User: How does this starting minibinder sit on its target, a tail assembly chaperone from Gammaproteobacteria?

Target: MFNLPDFDTVSASDAGATLTLVREDNGAIARDKDGNPITLTVLGSDSAQYRKAQQKNLNRRLAKRTVKVTAEELEAEALDILASATVAWSGFFDGIGDPIPCTPGNALDLYKSYPSIREQADRFVSDRANFLGSRLAA

Binder: SDDEEEREALRQRVEALFEEYAERDAELFEALLELAAESGGDEDEPVELPPDLEERYDRVQELARRVARLLQRLAARQ

Predicted starting complex, target first:
């Protein structure tokens, strides 16, 4: 039986991984009101769910026969896929102190509102090493 | 100023990368439309891609992610 976890990016991507957000201004760990790290749990770009979101967008385009994609449409599709790959998070609260649930709509709003968070998440999901990190991390 | 030079360089890179994406995407999409037509036209069923088209699709999606990241970065610098 083969046990090659360093090369099993599909299983690692499907399991997901937790990204700890950093502050843009100083690189320090971003922390919530209680001092806990703010985190996103995301699926990798090799994951079945990520690929399913890509396929759904492709099928929509094929049904509409949309040959050209505008920059606005491209950005909207990229955000939708990233939001679909965001499956949990910690450290986001509303104005009365209740946790904001991790839903596709809320994730989409987060990434639209905070480019630094979107960029961190986008780089994280695209790098296969981040999902093999539990097996390779020191 | 260094900020303005960086923003203009980013704008130029976004424009060039988007044009590359659009050309590759349009070429790929014409091929996908032909494949879908040959497969009988079931709009609810996913189109299964041959390996060569799947590889091209992955390359185009990688370009799309890069363009989307650069577009958002450009908007943040306004």
């Amino acid at each position: 039986m083969f046990n090659l976890p360093d090369f099993d990016t599909v299983s690692a991507s499907d399991a997901g991984a937790t990204l700890t957000l950093v502050r843009e201004d100083n690189g320090a760990i971003a922390r919530d009101k209680d001092g806990n790290p703010i985190t996103l749990t995301v699926l990798g770009s090799d994951s079945a769910q990520y690929r399913k979101a890509q396929q759904k967008n492709l099928n929509r385009r094929l049904a509409k026969r949309t040959v050209k994609v505008t920059a606005e449409e491209l950005e909207a599709e990229a955000l939708d896929i990233l939001a679909s790959a965001t499956v949990a998070w910690s450290g986001f609260f509303d104005g009365i102190g209740d946790p904001i649930p991790c839903t596709p709509g809320n994730a989409l709003d987060l990434y639209k509102s905070y480019p630094s968070i979107r960029e961190q998440a986008d780089r994280f999901v695209s790098d296969r090493a981040n999902f093999l990190g539990s097996r390779l991390a020191a | 100023s260094d900020d303005e030079e960086e923003r203009e360089a980013l704008r130029q890179r976004v424009e060039a990368l988007f044009e590359e994406y659009a050309e590759r995407d349009a070429e790929l999409f014409e091929a996908l439309l032909e494949l879908a037509a040959e497969s009988g036209g079931d709009e609810d069923e996913p189109v299964e891609l041959p390996p060569d088209l799947e590889e091209r699709y992955d390359r185009v999606q990688e370009l799309a992610r890069r363009v989307a990241r650069l577009l958002q970065r450009l908007a943040a610098r306004q």

Expert: Two binder helices and their connecting loop cover the target's Leu58, Leu62 and Leu74, with salt bridges alongside. All structures and binding effects here are computed predictions, not measurements.

User: Binder Gln61 grazes target Gln54. What does Gln61Ile do?

Expert: Predicted binding is reduced, and no reliable pose emerges. So faint an original contact hardly explains the loss.

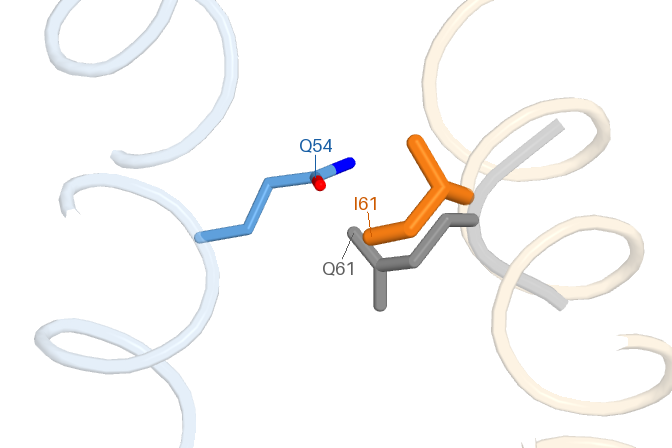
Gln61Ile beside target Gln54, with old side chains gray, new ones orange and target residues blue. Only one of the repeated predictions is pictured each time, with dashes for its possible hydrogen bonds; the description keeps to bonds found in a majority of the models.

User: What about Ala37Asp, where the binder has no steady contact?

Expert: This variant scores above the start and becomes the baseline. Asp37 forms a salt bridge with target Arg65, the likely source of the gain.

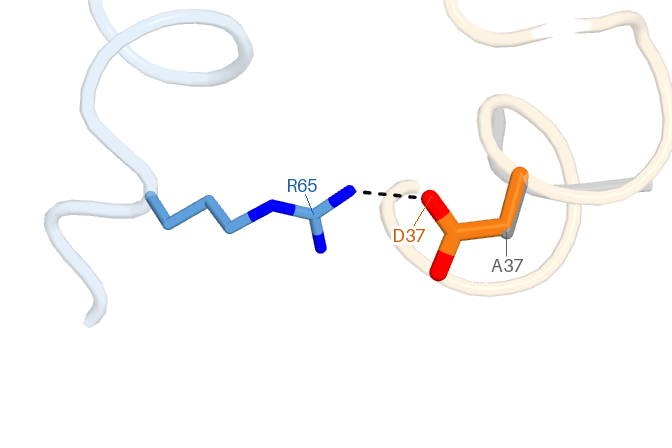
Ala37Asp beside target Arg65.

User: Binder Val47 rests on target Leu62. And Val47Ile?

Expert: Predicted binding is unchanged, so valine stays. Isoleucine only brushes the target's Gln55 and Leu62, apparently adding no useful packing.

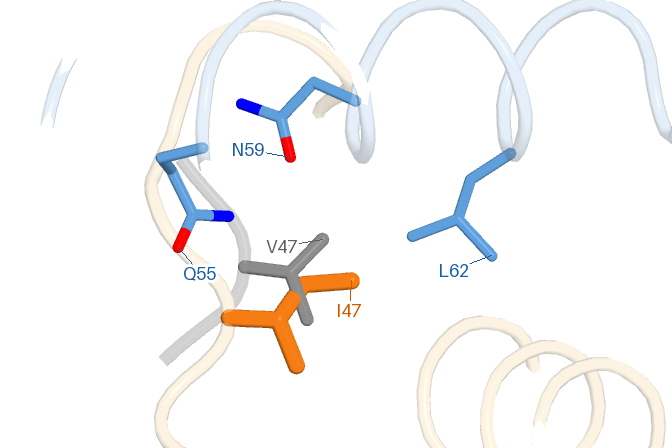
Val47Ile near target Gln55, Asn59 and Leu62.

User: Suppose Val47Leu joins Phe18Tyr and Arg69Trp? Phe18 covers target Thr70, Ala71 and Leu74, while Arg69 lies against the similarly charged target Arg123.

Expert: The set is predicted to be neutral and is dropped. Tyr18 hydrogen-bonds to the target's Val69 backbone but loses Leu74, Trp69 meets target Glu119, and Leu47 makes only glancing contact. Gains and losses may cancel.

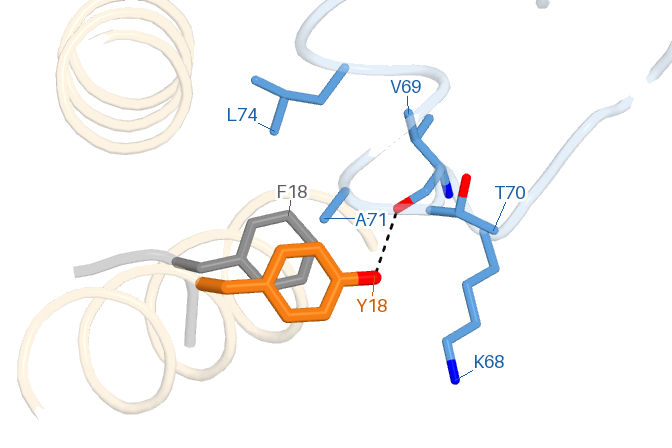
Phe18Tyr among target Lys68, Val69, Thr70, Ala71 and Leu74.

User: Binder Tyr57 hydrogen-bonds to the target's Gln54 backbone and touches Leu58. How does Tyr57Phe fare?

Expert: It scores level with the baseline, which stays. The ring packs against target Arg51, Gln54, Gln55 and Leu58, perhaps offsetting the lost hydrogen bond and contacts lost elsewhere.

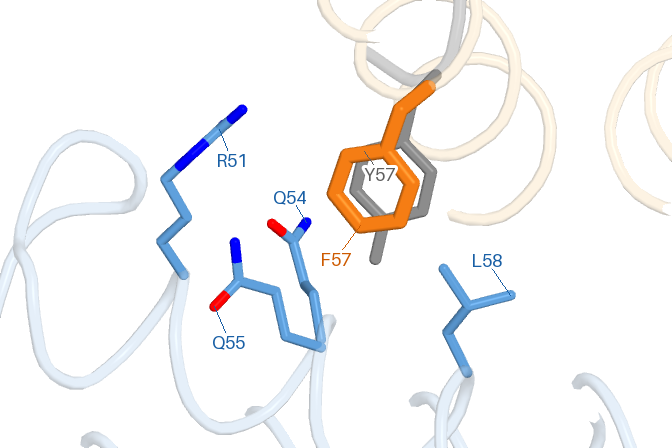
Tyr57Phe with target Arg51, Gln54, Gln55 and Leu58.

User: What of Phe18Pro, Glu43Arg, Arg65Val and Arg69His together? Besides the contacts of Phe18 and Arg69, binder Glu43 skims target Ala63, and binder Arg65 hydrogen-bonds to target Ser126.

Expert: Predicted binding is greatly reduced, with no dependable pose. Proline may disrupt the first helix, though no replacement is isolated.

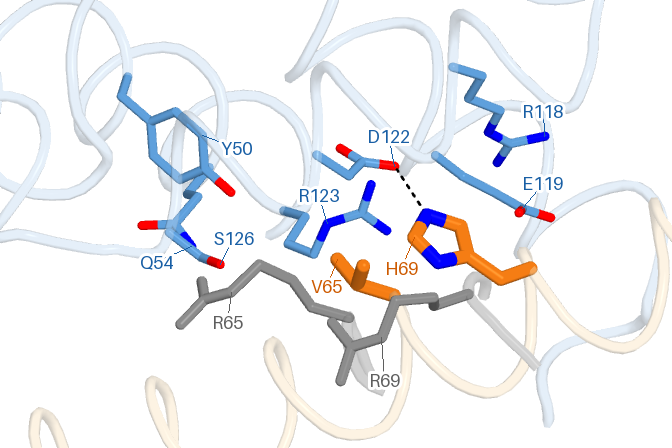
Arg69His and Arg65Val near target Arg118, Glu119, Asp122, Arg123 and Ser126.

User: And Phe29Glu, Pro46Ile, Val47Lys and Gln72Asn? Phe29 contacts target Arg61, Leu62 and residues 65 to 67. Pro46 grazes target Gln55 and Asn59, Val47 meets Leu62, and Gln72 touches Pro115 and hydrogen-bonds to Arg118.

Expert: This variant scores far below the baseline and cannot be placed confidently. Putting charges against target Leu62 is one plausible cause.

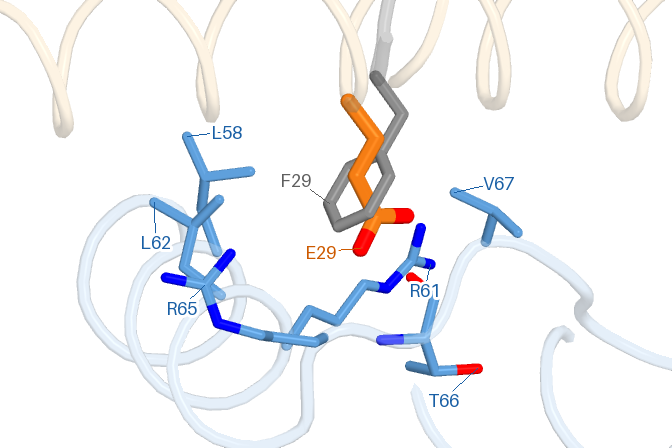
Phe29Glu near target Leu58, Arg61, Leu62 and Arg65.

User: What does Gln72Asn do alone, at that contact with target Pro115 and Arg118?

Expert: It is predicted to bind more tightly and is carried forward. Asn72 still touches both but now hydrogen-bonds to the Pro115 backbone, while binder Ala68's backbone bonds to Arg118. The shorter amide may let the helix seat better.

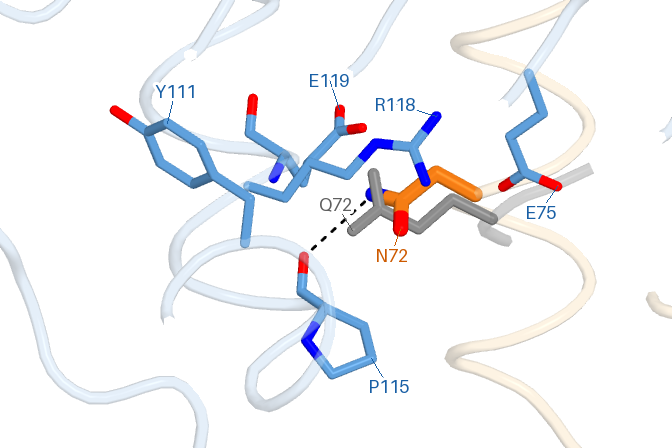
Gln72Asn near target Pro115, Arg118 and Glu119.

User: How about Phe29Met, Gly41Trp, Glu43Pro and Arg69Met? Phe29 lies around target Leu62, and Gly41 has no steady partner. Glu43 now touches target Ala63, while Arg69 pairs with Glu119 and rests on Asp122 and Arg123.

Expert: Predicted binding is improved, and all four enter the baseline. Met29 packs against target Leu58, Arg61 and Leu62, and Trp41 covers Asn59, Leu62 and Ala63. Pro43 and Met69 make only light contact. More nonpolar burial may explain the gain, but the credit cannot be divided.

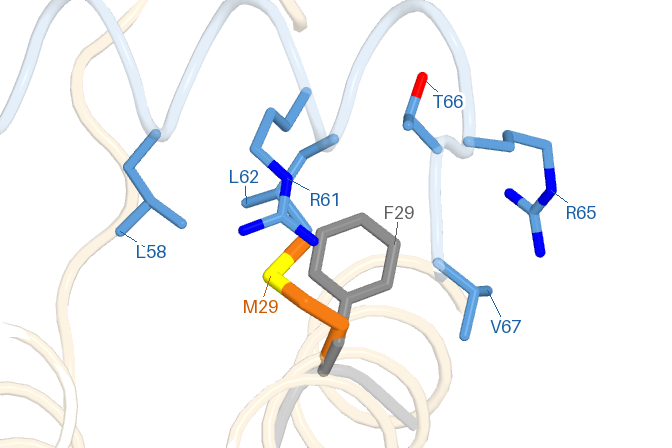
Phe29Met among target Leu58, Arg61, Leu62 and Arg65.

User: With Met29 on that patch, Pro46 on target Gln55 and Leu49 on target Leu58, what follows from Met29Trp, Pro46Thr and Leu49Glu?

Expert: The combination is predicted to be strongly deleterious, leaving no trustworthy pose. Tryptophan might crowd the patch, or glutamate might bury a charge.

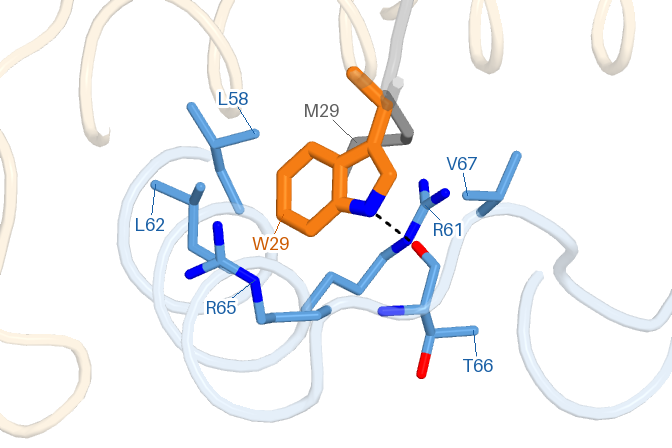
Met29Trp near target Leu58, Arg61, Leu62 and Arg65.

User: And Tyr21Phe, Glu30Asp and Glu54Ala? Tyr21 touches target Val69 and Leu74, Glu30 meets target Val67, and Glu54 pairs with target Arg51.

Expert: Predicted binding is about the same, so the baseline stands. Phe21 keeps both partners, Asp30 barely reaches Val67, and Ala54 loses the salt bridge. Neither the hydroxyl nor that bridge seems essential.

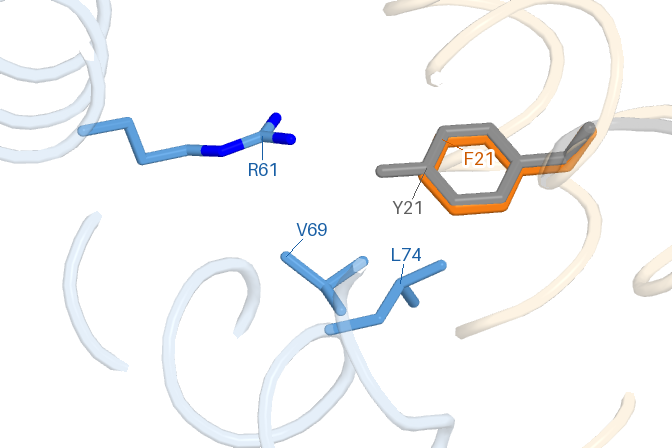
Tyr21Phe beside target Arg61, Val69 and Leu74.

User: What about Tyr57Phe with Asp58Asn and Ala64Gln? Tyr57 contacts target Gln54 and Leu58, Asp58 forms a salt bridge with target Arg51, and Ala64 touches target Leu74.

Expert: The trio is predicted to be beneficial and becomes the baseline. Phe57 packs on Gln54 and Leu58, Asn58 hydrogen-bonds to Arg51, and Gln64 keeps Leu74 while hydrogen-bonding to target Glu77. Tyr57Phe alone was neutral earlier, so the other replacements, or the combination, probably matter.

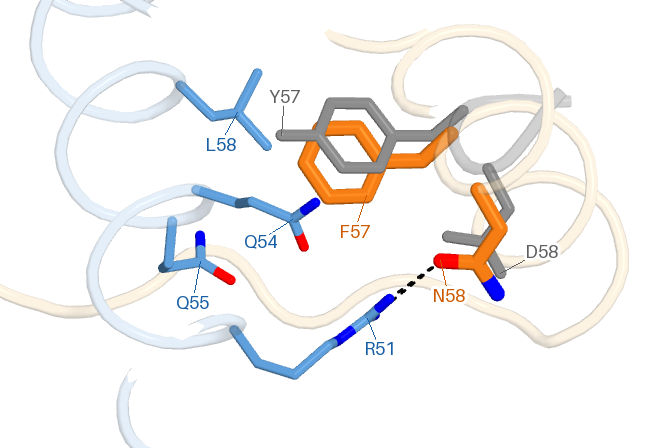
Tyr57Phe and Asp58Asn with target Arg51, Gln54, Gln55 and Leu58.

User: Binder Glu6 has no steady target contact. Does Glu6Ala matter?

Expert: It is predicted to be neutral and is not kept. Alanine is likewise away from the interface.

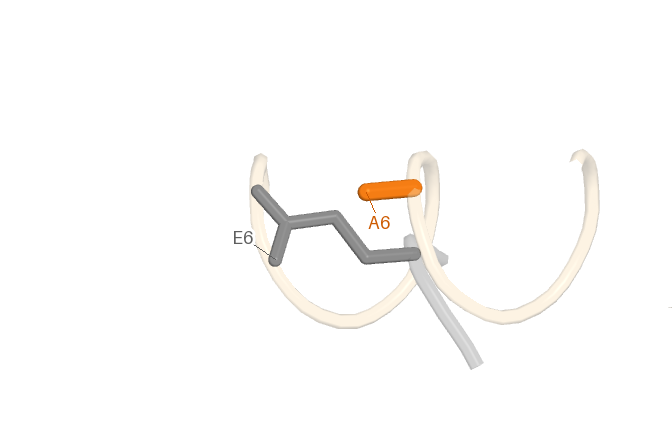
Glu6Ala, with no target residue close enough to draw.

User: And Val14Ala, Leu71Ile and Arg73Leu? Val14 has no steady partner, Leu71 touches target Glu75, and Arg73 pairs with target Glu119 near Arg123.

Expert: The variant scores alongside the baseline and is left behind. Ala14 stays out of contact, while Ile71 and Leu73 only brush Glu75 and Glu119. Losing attraction and repulsion together may balance out.

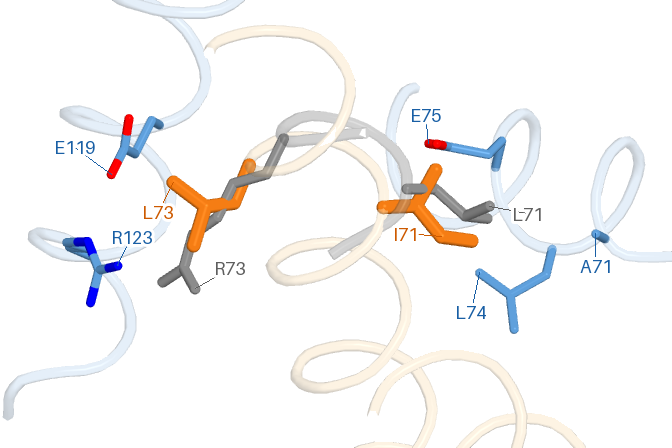
Leu71Ile and Arg73Leu near target Leu74, Glu75, Glu119 and Arg123.

User: How do Asp37Glu, Pro46Asn, Gln64Val and Asn72Lys fare? On the target, the old residues respectively contact Arg65, Gln55, Leu74 with Glu77, and Pro115 with Arg118.

Expert: The variant is predicted to bind far more weakly. Glu37 keeps its salt bridge, but Asn46 makes little contact and Val64 loses Glu77. Lys72 pairs with target Glu75, yet gives up the Pro115 bond and approaches positive Arg118. The lost hydrogen bonds and repulsion may all contribute.

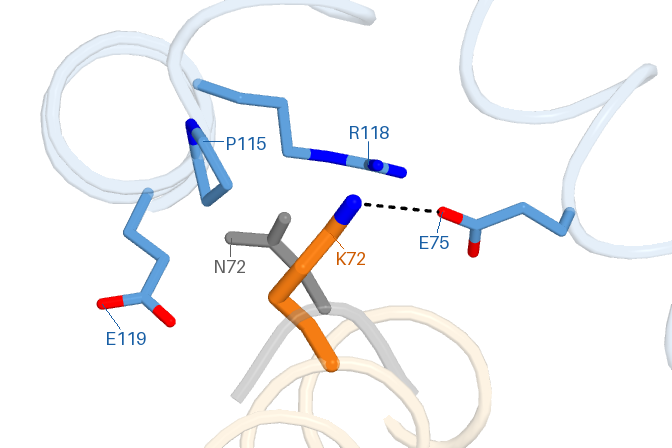
Asn72Lys among target Glu75, Pro115, Arg118 and Glu119.

User: What about Leu33Asn, Asp37Tyr and Gln64Glu? Leu33 lies on target Leu62 and Arg65, Asp37 pairs with that arginine, and Gln64 contacts target Leu74 and Glu77.

Expert: This scores below the baseline. Asn33 loses most of the packing, Tyr37 swaps the salt bridge for a hydrogen bond and packing, and Glu64 sets a negative charge beside Glu77. Any of these could be costly.

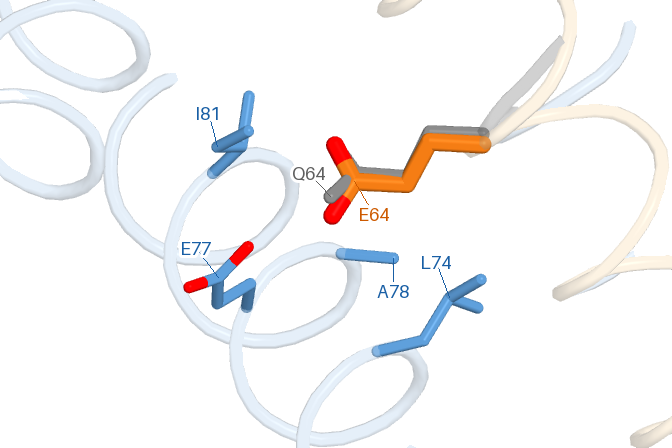
Gln64Glu beside target Leu74, Glu77, Ala78 and Ile81.

User: And Arg73Ser, at the binder arginine between target Glu119 and Arg123?

Expert: Predicted binding is unchanged, so arginine stays. Serine scarcely reaches Glu119. As with leucine, relief from Arg123 may offset the lost salt bridge.

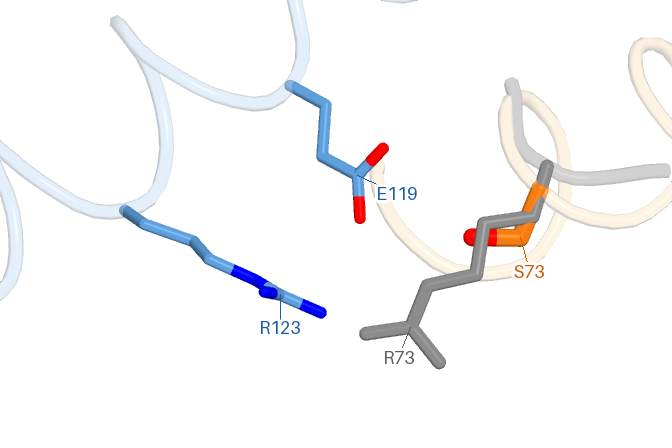
Arg73Ser near target Glu119 and Arg123.

User: Which design is best overall?

Expert: The one carrying Phe29Met, Ala37Asp, Gly41Trp, Glu43Pro, Tyr57Phe, Asp58Asn, Ala64Gln, Arg69Met and Gln72Asn. It is predicted to bind far more tightly than the start, with a confidently modelled interface.

Final sequence: SDDEEEREALRQRVEALFEEYAERDAELMEALLELADESGWDPDEPVELPPDLEERFNRVQELQRRVAMLLNRLAARQ

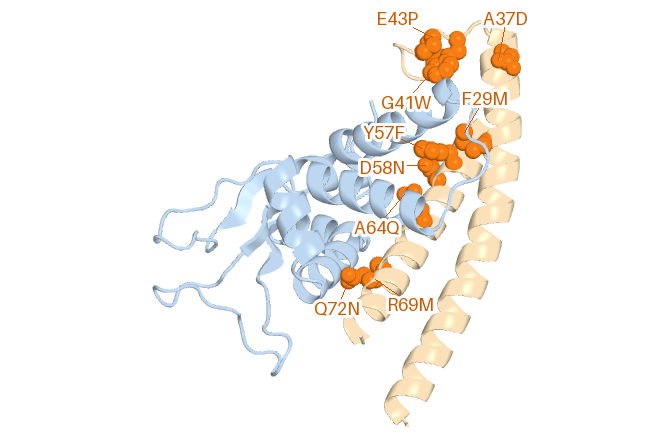
The final complex, with the target pale blue, the binder pale orange and changed side chains as orange spheres.

User: What does this target want from a binder?

Expert: The predictions favor nonpolar cover for its Leu58 and Leu62, from binder Met29, Leu32, Leu33, Trp41, Val47, Leu49 and Phe57, and for its Leu74, from binder Phe18, Tyr21 and Val67.

Around these patches, the clearest evidence supports an acid at binder position 37 facing target Arg65, and a short amide at 72 reaching the target's Pro115 backbone. Binder Gln64 opposite target Glu77 also looks favorable, though it never changes alone. Binder positions 6 and 73 appear tolerant.

The predictions disfavor isoleucine at binder position 61. Less certainly, since these changes come in groups, they argue against proline within the first helix, charged or polar replacements over the leucine patch, and like charges beside target Glu77 or Arg118.